Substitutions in a minibinder against an Inovirus Gp2 family protein

The target, an Inovirus Gp2 family protein from Enterobacterales: MDFPWPWNRKYTMNWFLLSLLNHHLDQLLERYSRLQPLRLDVFYQNDTWRYNHHGWNETEREVRQLTEHLMSESNIVGHFWVLECTSRHKCHAHIVMYLDGHHNQATFPVAEQAGTAWQKITQGEGYHNRCDRKKCYEADITRPVNYDDAAAIDNLRYIISYLAKEKSKHGQTYYGASEVPPASGLGRPRGLR

The starting binder, 63 residues long: MTIYEHLERMSRAELLYHRETFVDFLRAFGVDPRDVTEDEPDDDSDDGQLKKVFRQINRLLAR

The site is largely aromatic. The target's N-terminal loop supplies Phe3 and Trp5, the helix that follows presents Trp15, Phe16, Leu18, Ser19, Leu20 and His23, and a later stretch of the chain adds Gln172, Thr173 and Tyr175. The binder's N-terminus and helix 1 lie against that stretch and target Phe16, helix 2 spans the target's helix and N-terminal loop, and helix 3 passes target Trp15.

All structures and outcomes here are a model's predictions, plausible but not verified by experiment. Each candidate is made from the best design so far, the parent sequence, and compared with it.

Candidate 1. His18 to Phe, in helix 2, is predicted to diminish binding. The histidine rests against target Phe16 and Leu20 and hydrogen bonds to target Ser19. Phenylalanine keeps a ring but cannot make that bond, which may explain the loss, although the candidate cannot be placed reliably on the target. His18 stays.

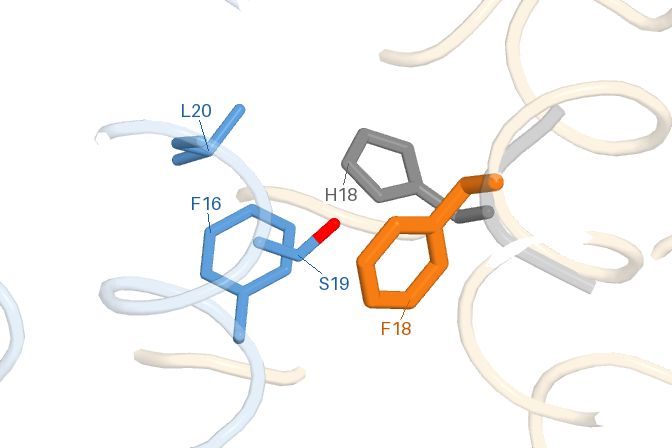
His18 to Phe, overlaid on the parent's pose near target Phe16, Ser19 and Leu20, with the old side chain gray, the new one orange and target residues blue. Throughout, dashed lines are the polar contacts of just the one model drawn; the discussion ignores those that don't recur across predictions.

Candidate 2. Phe29 to Val, in helix 2, leaves predicted binding about the same. The phenylalanine leans on target Trp15, whereas the smaller valine meets target Trp7. One hydrophobic contact seems to compensate for the other, and the parent sequence is kept.

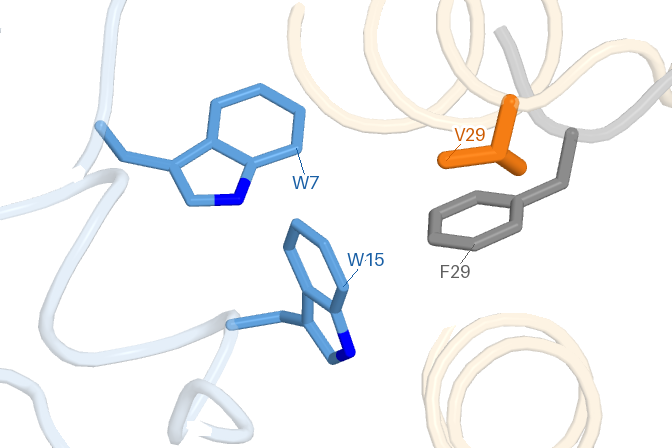
Phe29 to Val, with target Trp7 and Trp15.

Candidate 3. Changing Asp46 to Thr in helix 3 makes no appreciable difference to predicted binding. The aspartate only grazes target Thr12 and Trp15. Threonine sits more closely against that tryptophan, but binder Ile3 loses contact with target Asn14, perhaps offsetting the gain. The substitution is not carried forward.

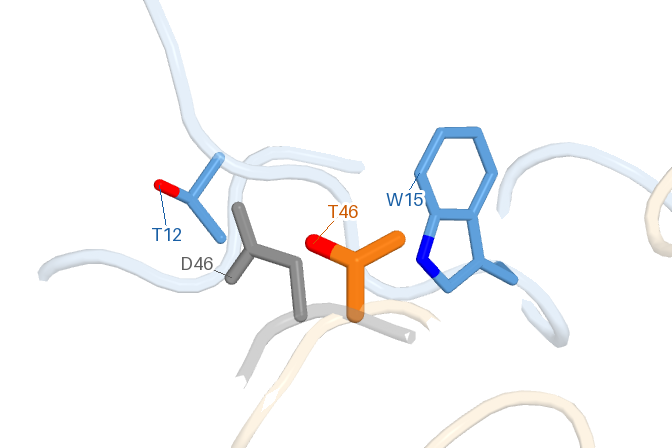
Asp46 to Thr, beside target Thr12 and Trp15.

Candidate 4. Together, Thr2 to His, His6 to Asn and Phe25 to Trp are predicted to diminish binding sharply. Thr2, in the binder's opening loop, is peripheral, but His6 in helix 1 contacts target Phe16, Thr173 and Tyr175, and Phe25 in helix 2 nestles among target Phe3, Trp5, Trp15, Leu18 and Ser19. No dependable complex emerges. Shrinking one well-fitted side chain while enlarging another could be responsible, but the effects cannot be separated, and all three are dropped.

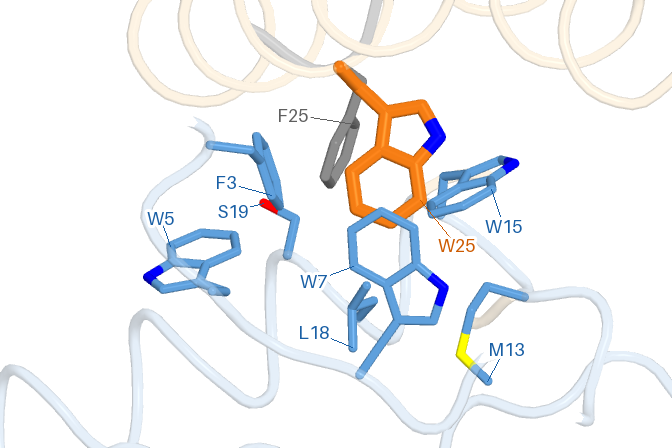
Phe25 to Trp, overlaid on the parent's pose among target Phe3, Trp5, Trp7, Trp15, Leu18 and Ser19.

Candidate 5. Tyr17 to Ile, in helix 2, is predicted to boost binding greatly. The tyrosine lies against target His23 and hydrogen bonds to it. Isoleucine keeps only the packing, while neighbouring binder His18 settles against target Ser19. A compact hydrophobic side chain may let the helix seat better, outweighing the lost bond. Ile17 enters the parent sequence.

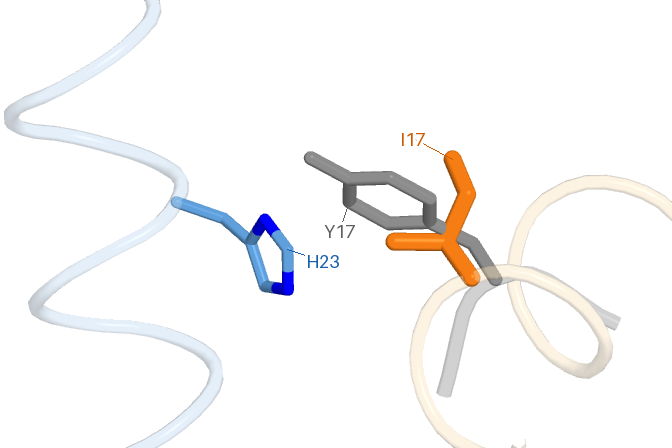
Tyr17 to Ile, next to target His23.

Candidate 6. With Gln49 to Ile in helix 3, binding is predicted to diminish substantially. Glutamine lies along target Trp15, which isoleucine hardly reaches, and a contact gained between binder His18 and target Phe16 does not compensate. The position probably suits a long, flexible side chain with a polar end better than a short, branched one. Gln49 is retained.

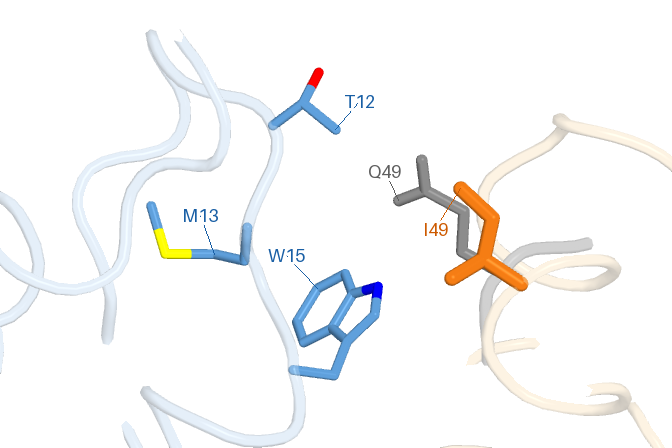
Gln49 to Ile, with target Thr12, Met13 and Trp15.

Candidate 7. Thr2 to Asn, in the opening loop, is predicted to diminish binding. Threonine skims target Gly171, Gln172 and Thr173, and asparagine skims only Gly171 and Thr173. Such marginal contacts do not explain the result. The parent sequence stands.

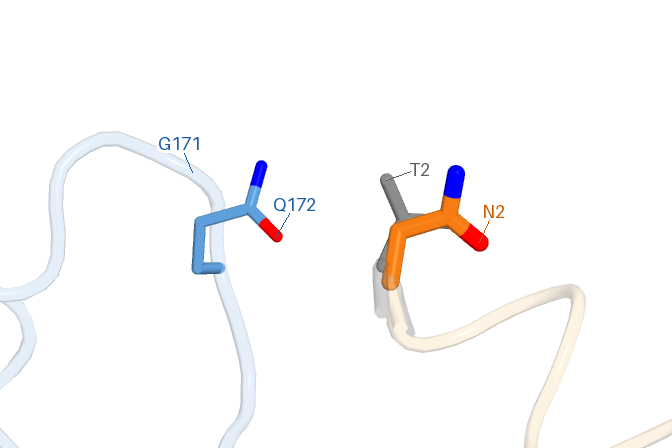
Thr2 to Asn, near target Gly171 and Gln172.

Candidate 8. Adding a hydroxyl in helix 2, through Phe25 to Tyr, is predicted to diminish binding. Both rings contact target Trp5, Trp15 and Leu18, but tyrosine exchanges target Phe3 for Trp7. Its hydroxyl gains no hydrogen bond to the target, so the likely cost is an unsatisfied polar group in a hydrophobic pocket. Phe25 stays.

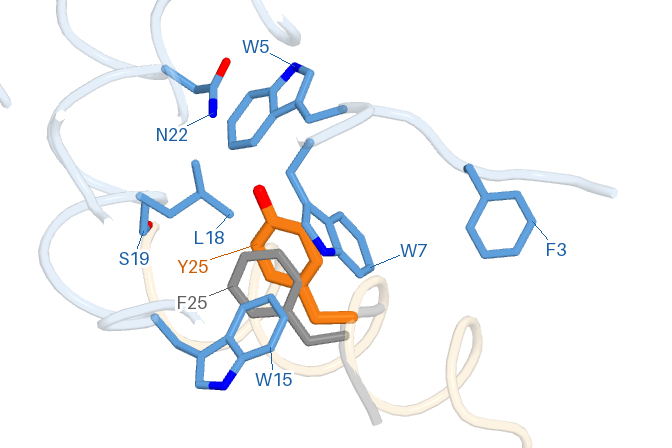
Phe25 to Tyr, among target Phe3, Trp5, Trp7, Trp15 and Leu18.

Candidate 9. Leu7 to Trp, Asp24 to Phe and Gln49 to Tyr, one in each helix, are jointly predicted to diminish binding severely. The original residues touch target Phe16, Phe3 and Trp15, respectively, and the candidate has no trustworthy bound arrangement. The added rings may crowd the interface, though none can be blamed individually. The set is discarded.

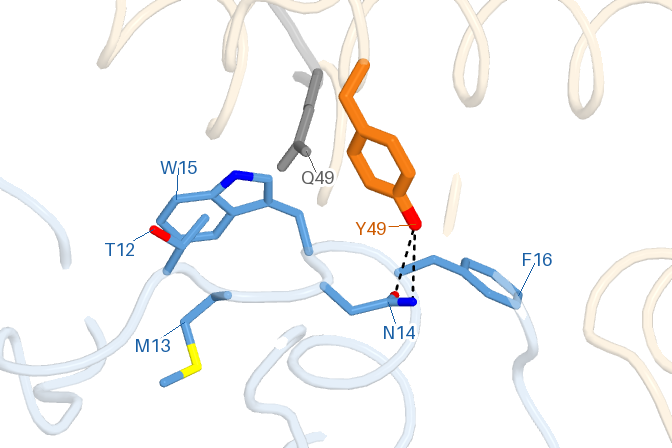
Gln49 to Tyr, with target Thr12, Met13, Asn14, Trp15 and Phe16.

Candidate 10. On its own, His6 to Asn in helix 1 is predicted to diminish binding. Asparagine preserves the contact with target Phe16 and the hydrogen bond to the backbone of target Thr173, but loses the ring's packing against Thr173 and Tyr175. Elsewhere, binder Met1 gains a backbone hydrogen bond to target Tyr174, and binder Ala28 meets target Met1. These gains fall short, suggesting that the histidine's flat surface matters beyond its hydrogen bond. His6 is kept.

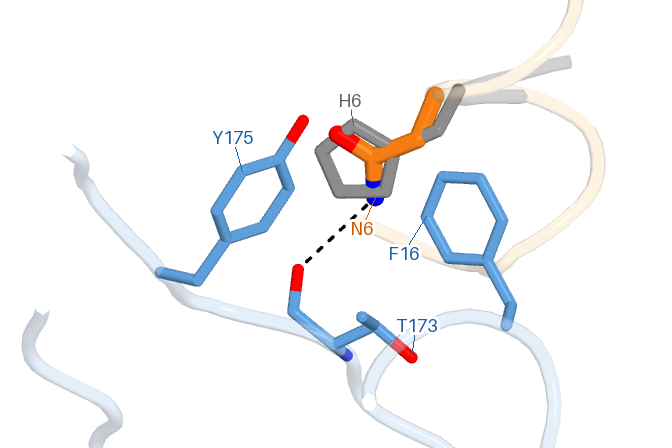
His6 to Asn, beside target Phe16, Thr173 and Tyr175.

Candidate 11. Thr21 to Leu, in helix 2, is predicted to diminish binding by a wide margin. Threonine fits against target Trp5 and Ser19 while hydrogen bonding to target His23. With leucine, the binder's placement becomes uncertain, plausibly because the side chain is too large for the space and has no hydroxyl. Thr21 remains.

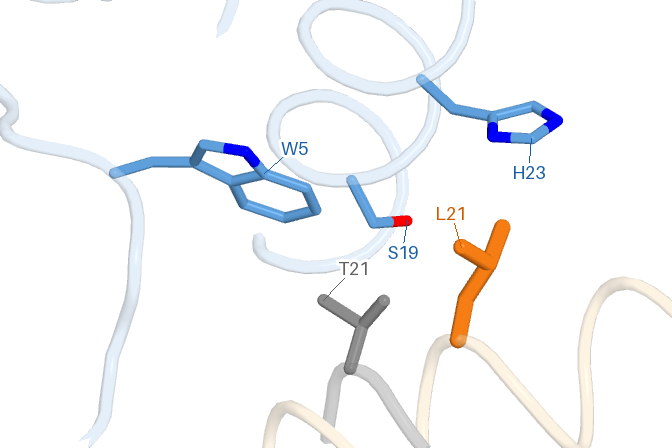
Thr21 to Leu, with target Trp5, Ser19 and His23.

Candidate 12. Predicted binding holds roughly steady on changing Asp24 to Trp in helix 2. Tryptophan keeps the contact with target Phe3 and extends to target Met1. Meanwhile, binder Phe25 gains target Ser19 and binder Ala28 loses target Phe3. Extra surface against the target's chain end, which may be mobile, appears to be worth little. The parent sequence is unchanged.

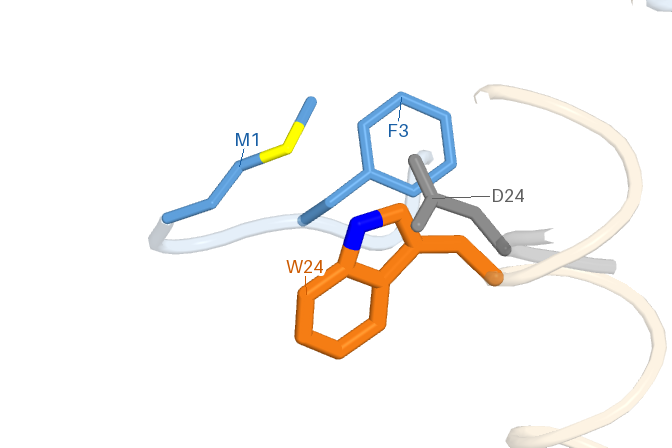
Asp24 to Trp, near target Met1 and Phe3.

Candidate 13. Ser11 to Val, in the loop between helices 1 and 2, is predicted to diminish binding steeply. The serine has no persistent contact with the target, and the candidate cannot be positioned with confidence, so the interface offers no explanation. Serine often caps the start of a helix, which valine cannot do, and the damage may therefore lie in the binder's own fold. Ser11 is retained.

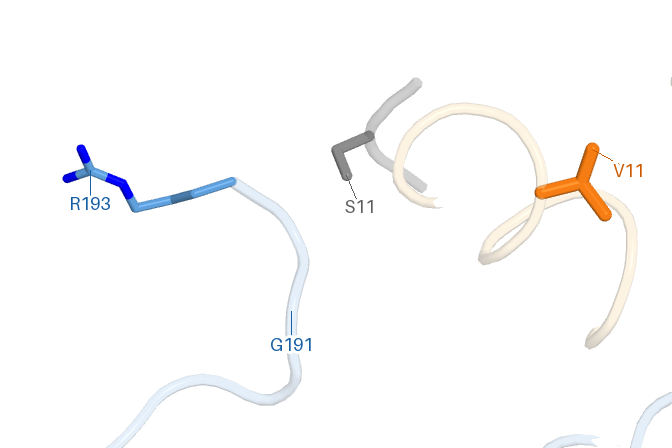
Ser11 to Val, overlaid on the parent's pose, with target Gly191 and Arg193.

Candidate 14. Tyr4 to Gln, in helix 1, is predicted to boost binding. Neither side chain engages the target consistently, so contacts do not account for the gain. Glutamine is a good helix former and may steady this part of the binder. Gln4 joins Ile17 in the parent sequence.

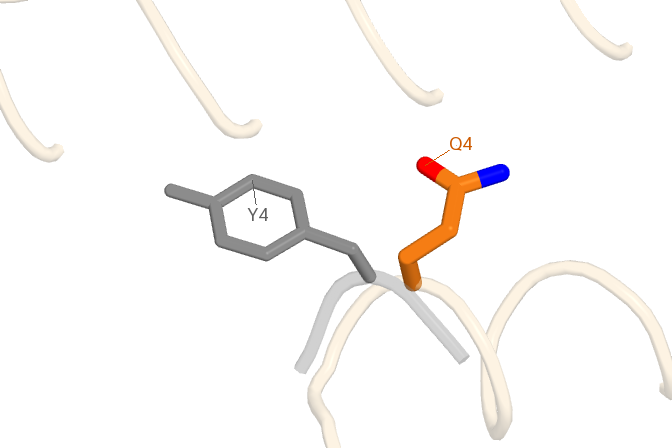
Tyr4 to Gln, with no target residue near enough to be drawn.

Candidate 15. Leu50 to Ile, in helix 3, is essentially neutral for predicted binding. Either isomer rests on target Trp15, which suggests that this hydrophobic contact is insensitive to where the side chain branches. The parent sequence keeps Leu50.

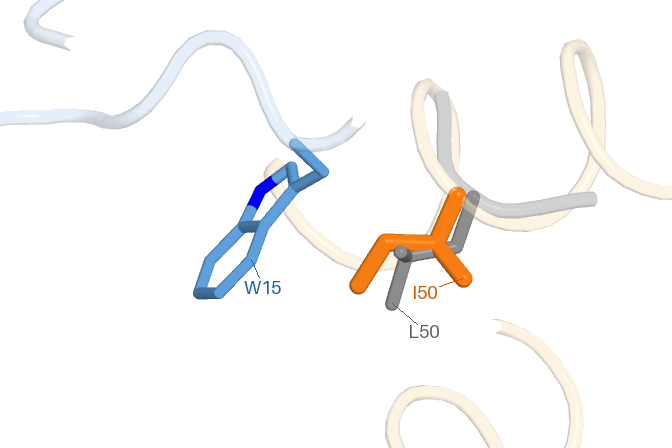
Leu50 to Ile, beside target Trp15.

Candidate 16. Combining Met1 to Glu, Phe29 to Arg and Leu50 to Ala is predicted to diminish binding greatly. In the parent, the backbone of binder Met1 hydrogen bonds to target Gln172 and Thr173. Phe29 in helix 2 covers target Phe3 and Trp15, and Leu50 in helix 3 also meets that tryptophan. The candidate yields no reliable complex. Stripping hydrophobic cover from target Trp15 is a plausible cause, although an effect of the glutamate cannot be excluded. None of the substitutions is kept.

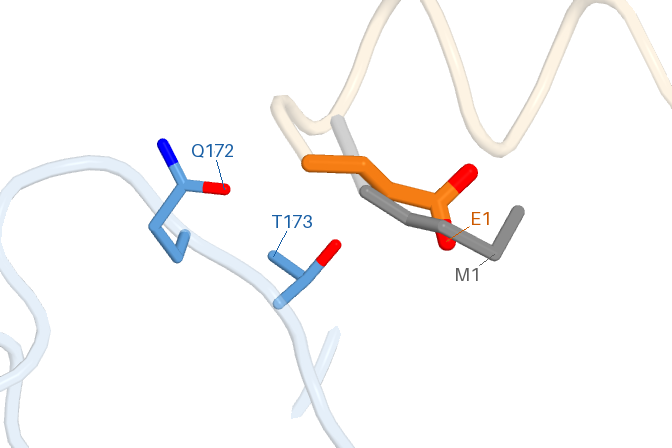
Binder Met1 to Glu, with target Gln172 and Thr173.

Candidate 17. Phe22 to Met and Ala28 to Tyr in helix 2, with Asp46 to Trp in helix 3, are predicted to diminish binding. Met22 keeps target Trp15 but loses target Phe16. Where Ala28 touches only target Phe3, Tyr28 also reaches target Met1, Asp2 and Trp7 and hydrogen bonds to target Arg9. Trp46 merely brushes target Trp15. Other helix 2 contacts shift, with binder Phe25 exchanging target Pro4 for Leu18 and binder Phe29 losing target Phe3. The helix may be seated less well despite the tyrosine's reach, but no single cause is isolated, and the parent sequence stands.

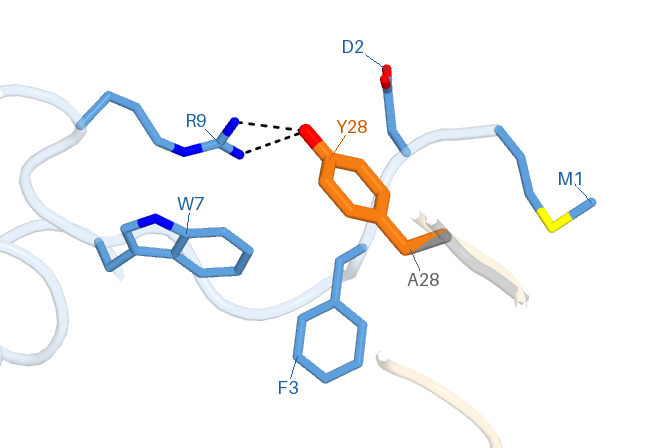
Ala28 to Tyr, among target Met1, Asp2, Phe3, Trp7 and Arg9.

Candidate 18. Phe22 to Leu in helix 2, with Asp47 to Ala and Gln49 to Arg in helix 3, is predicted to boost binding. In this parent, Gln49 only grazes target Met13 and Trp15, whereas arginine lies against target Thr12 and Glu166 and forms a salt bridge with the glutamate. Leu22 gives up target Phe16 and retains only a light touch on Trp15, and position 47 has no lasting target contact before or after. Binder Ile3, His18 and Phe25 gain contacts with target Asn14, His23 and Trp7, respectively. The salt bridge is an attractive explanation, but the credit belongs to the set, and all three are carried forward.

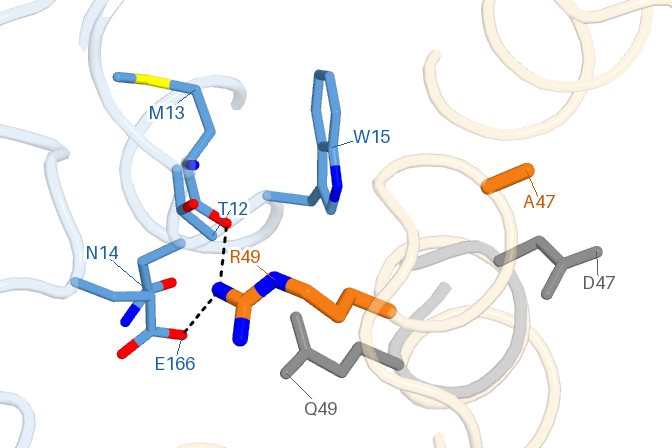
Gln49 to Arg and Asp47 to Ala, with target Thr12, Met13, Asn14, Trp15 and Glu166.

The best design overall is candidate 18: MTIQEHLERMSRAELLIHRETLVDFLRAFGVDPRDVTEDEPDDDSDAGRLKKVFRQINRLLAR

It carries Tyr4 to Gln, Tyr17 to Ile, Phe22 to Leu, Asp47 to Ala and Gln49 to Arg, which together are predicted to boost binding greatly over the start.

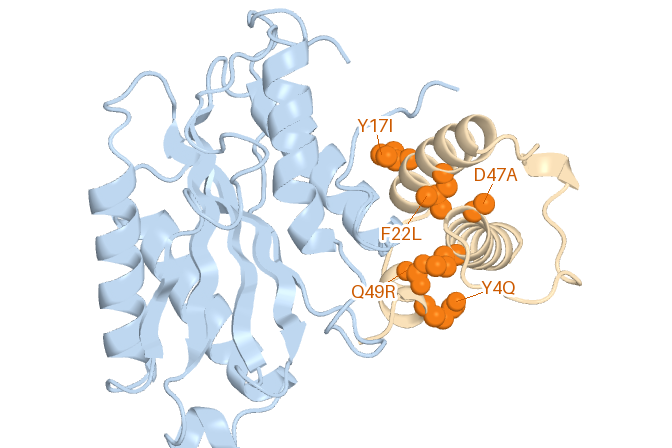
The whole final complex, with the target pale blue, the binder pale orange and the side chains that differ from the start as orange spheres.

The predictions favor a binder that covers the target's aromatic residues with closely fitted side chains and keeps a few well-placed polar groups. On helix 2, that means phenylalanine at 25 among target Phe3, Trp5 and Trp15, histidine at 18 and threonine at 21 to hydrogen bond with target Ser19 and His23, and a compact hydrophobic residue such as isoleucine at 17. Near the binder's N-terminus, they favor the ring of His6 against target Phe16, Thr173 and Tyr175, alongside the backbone bonds of binder Met1. Target Trp15 is covered by binder positions 29 and 50, each of which tolerates another hydrophobic residue. Position 49 appears to suit a long polar side chain, with arginine able to reach target Glu166. Away from the interface, serine at 11 and glutamine at 4 are preferred.

The predictions argue against replacing the polar residues at binder positions 18 and 21 with nonpolar ones, adding a hydroxyl at 25, removing the ring at 6, or putting asparagine at 2, valine at 11 or isoleucine at 49. They also give no support to simply adding large aromatic side chains, since no candidate that does so improves predicted binding, even at a site this rich in rings.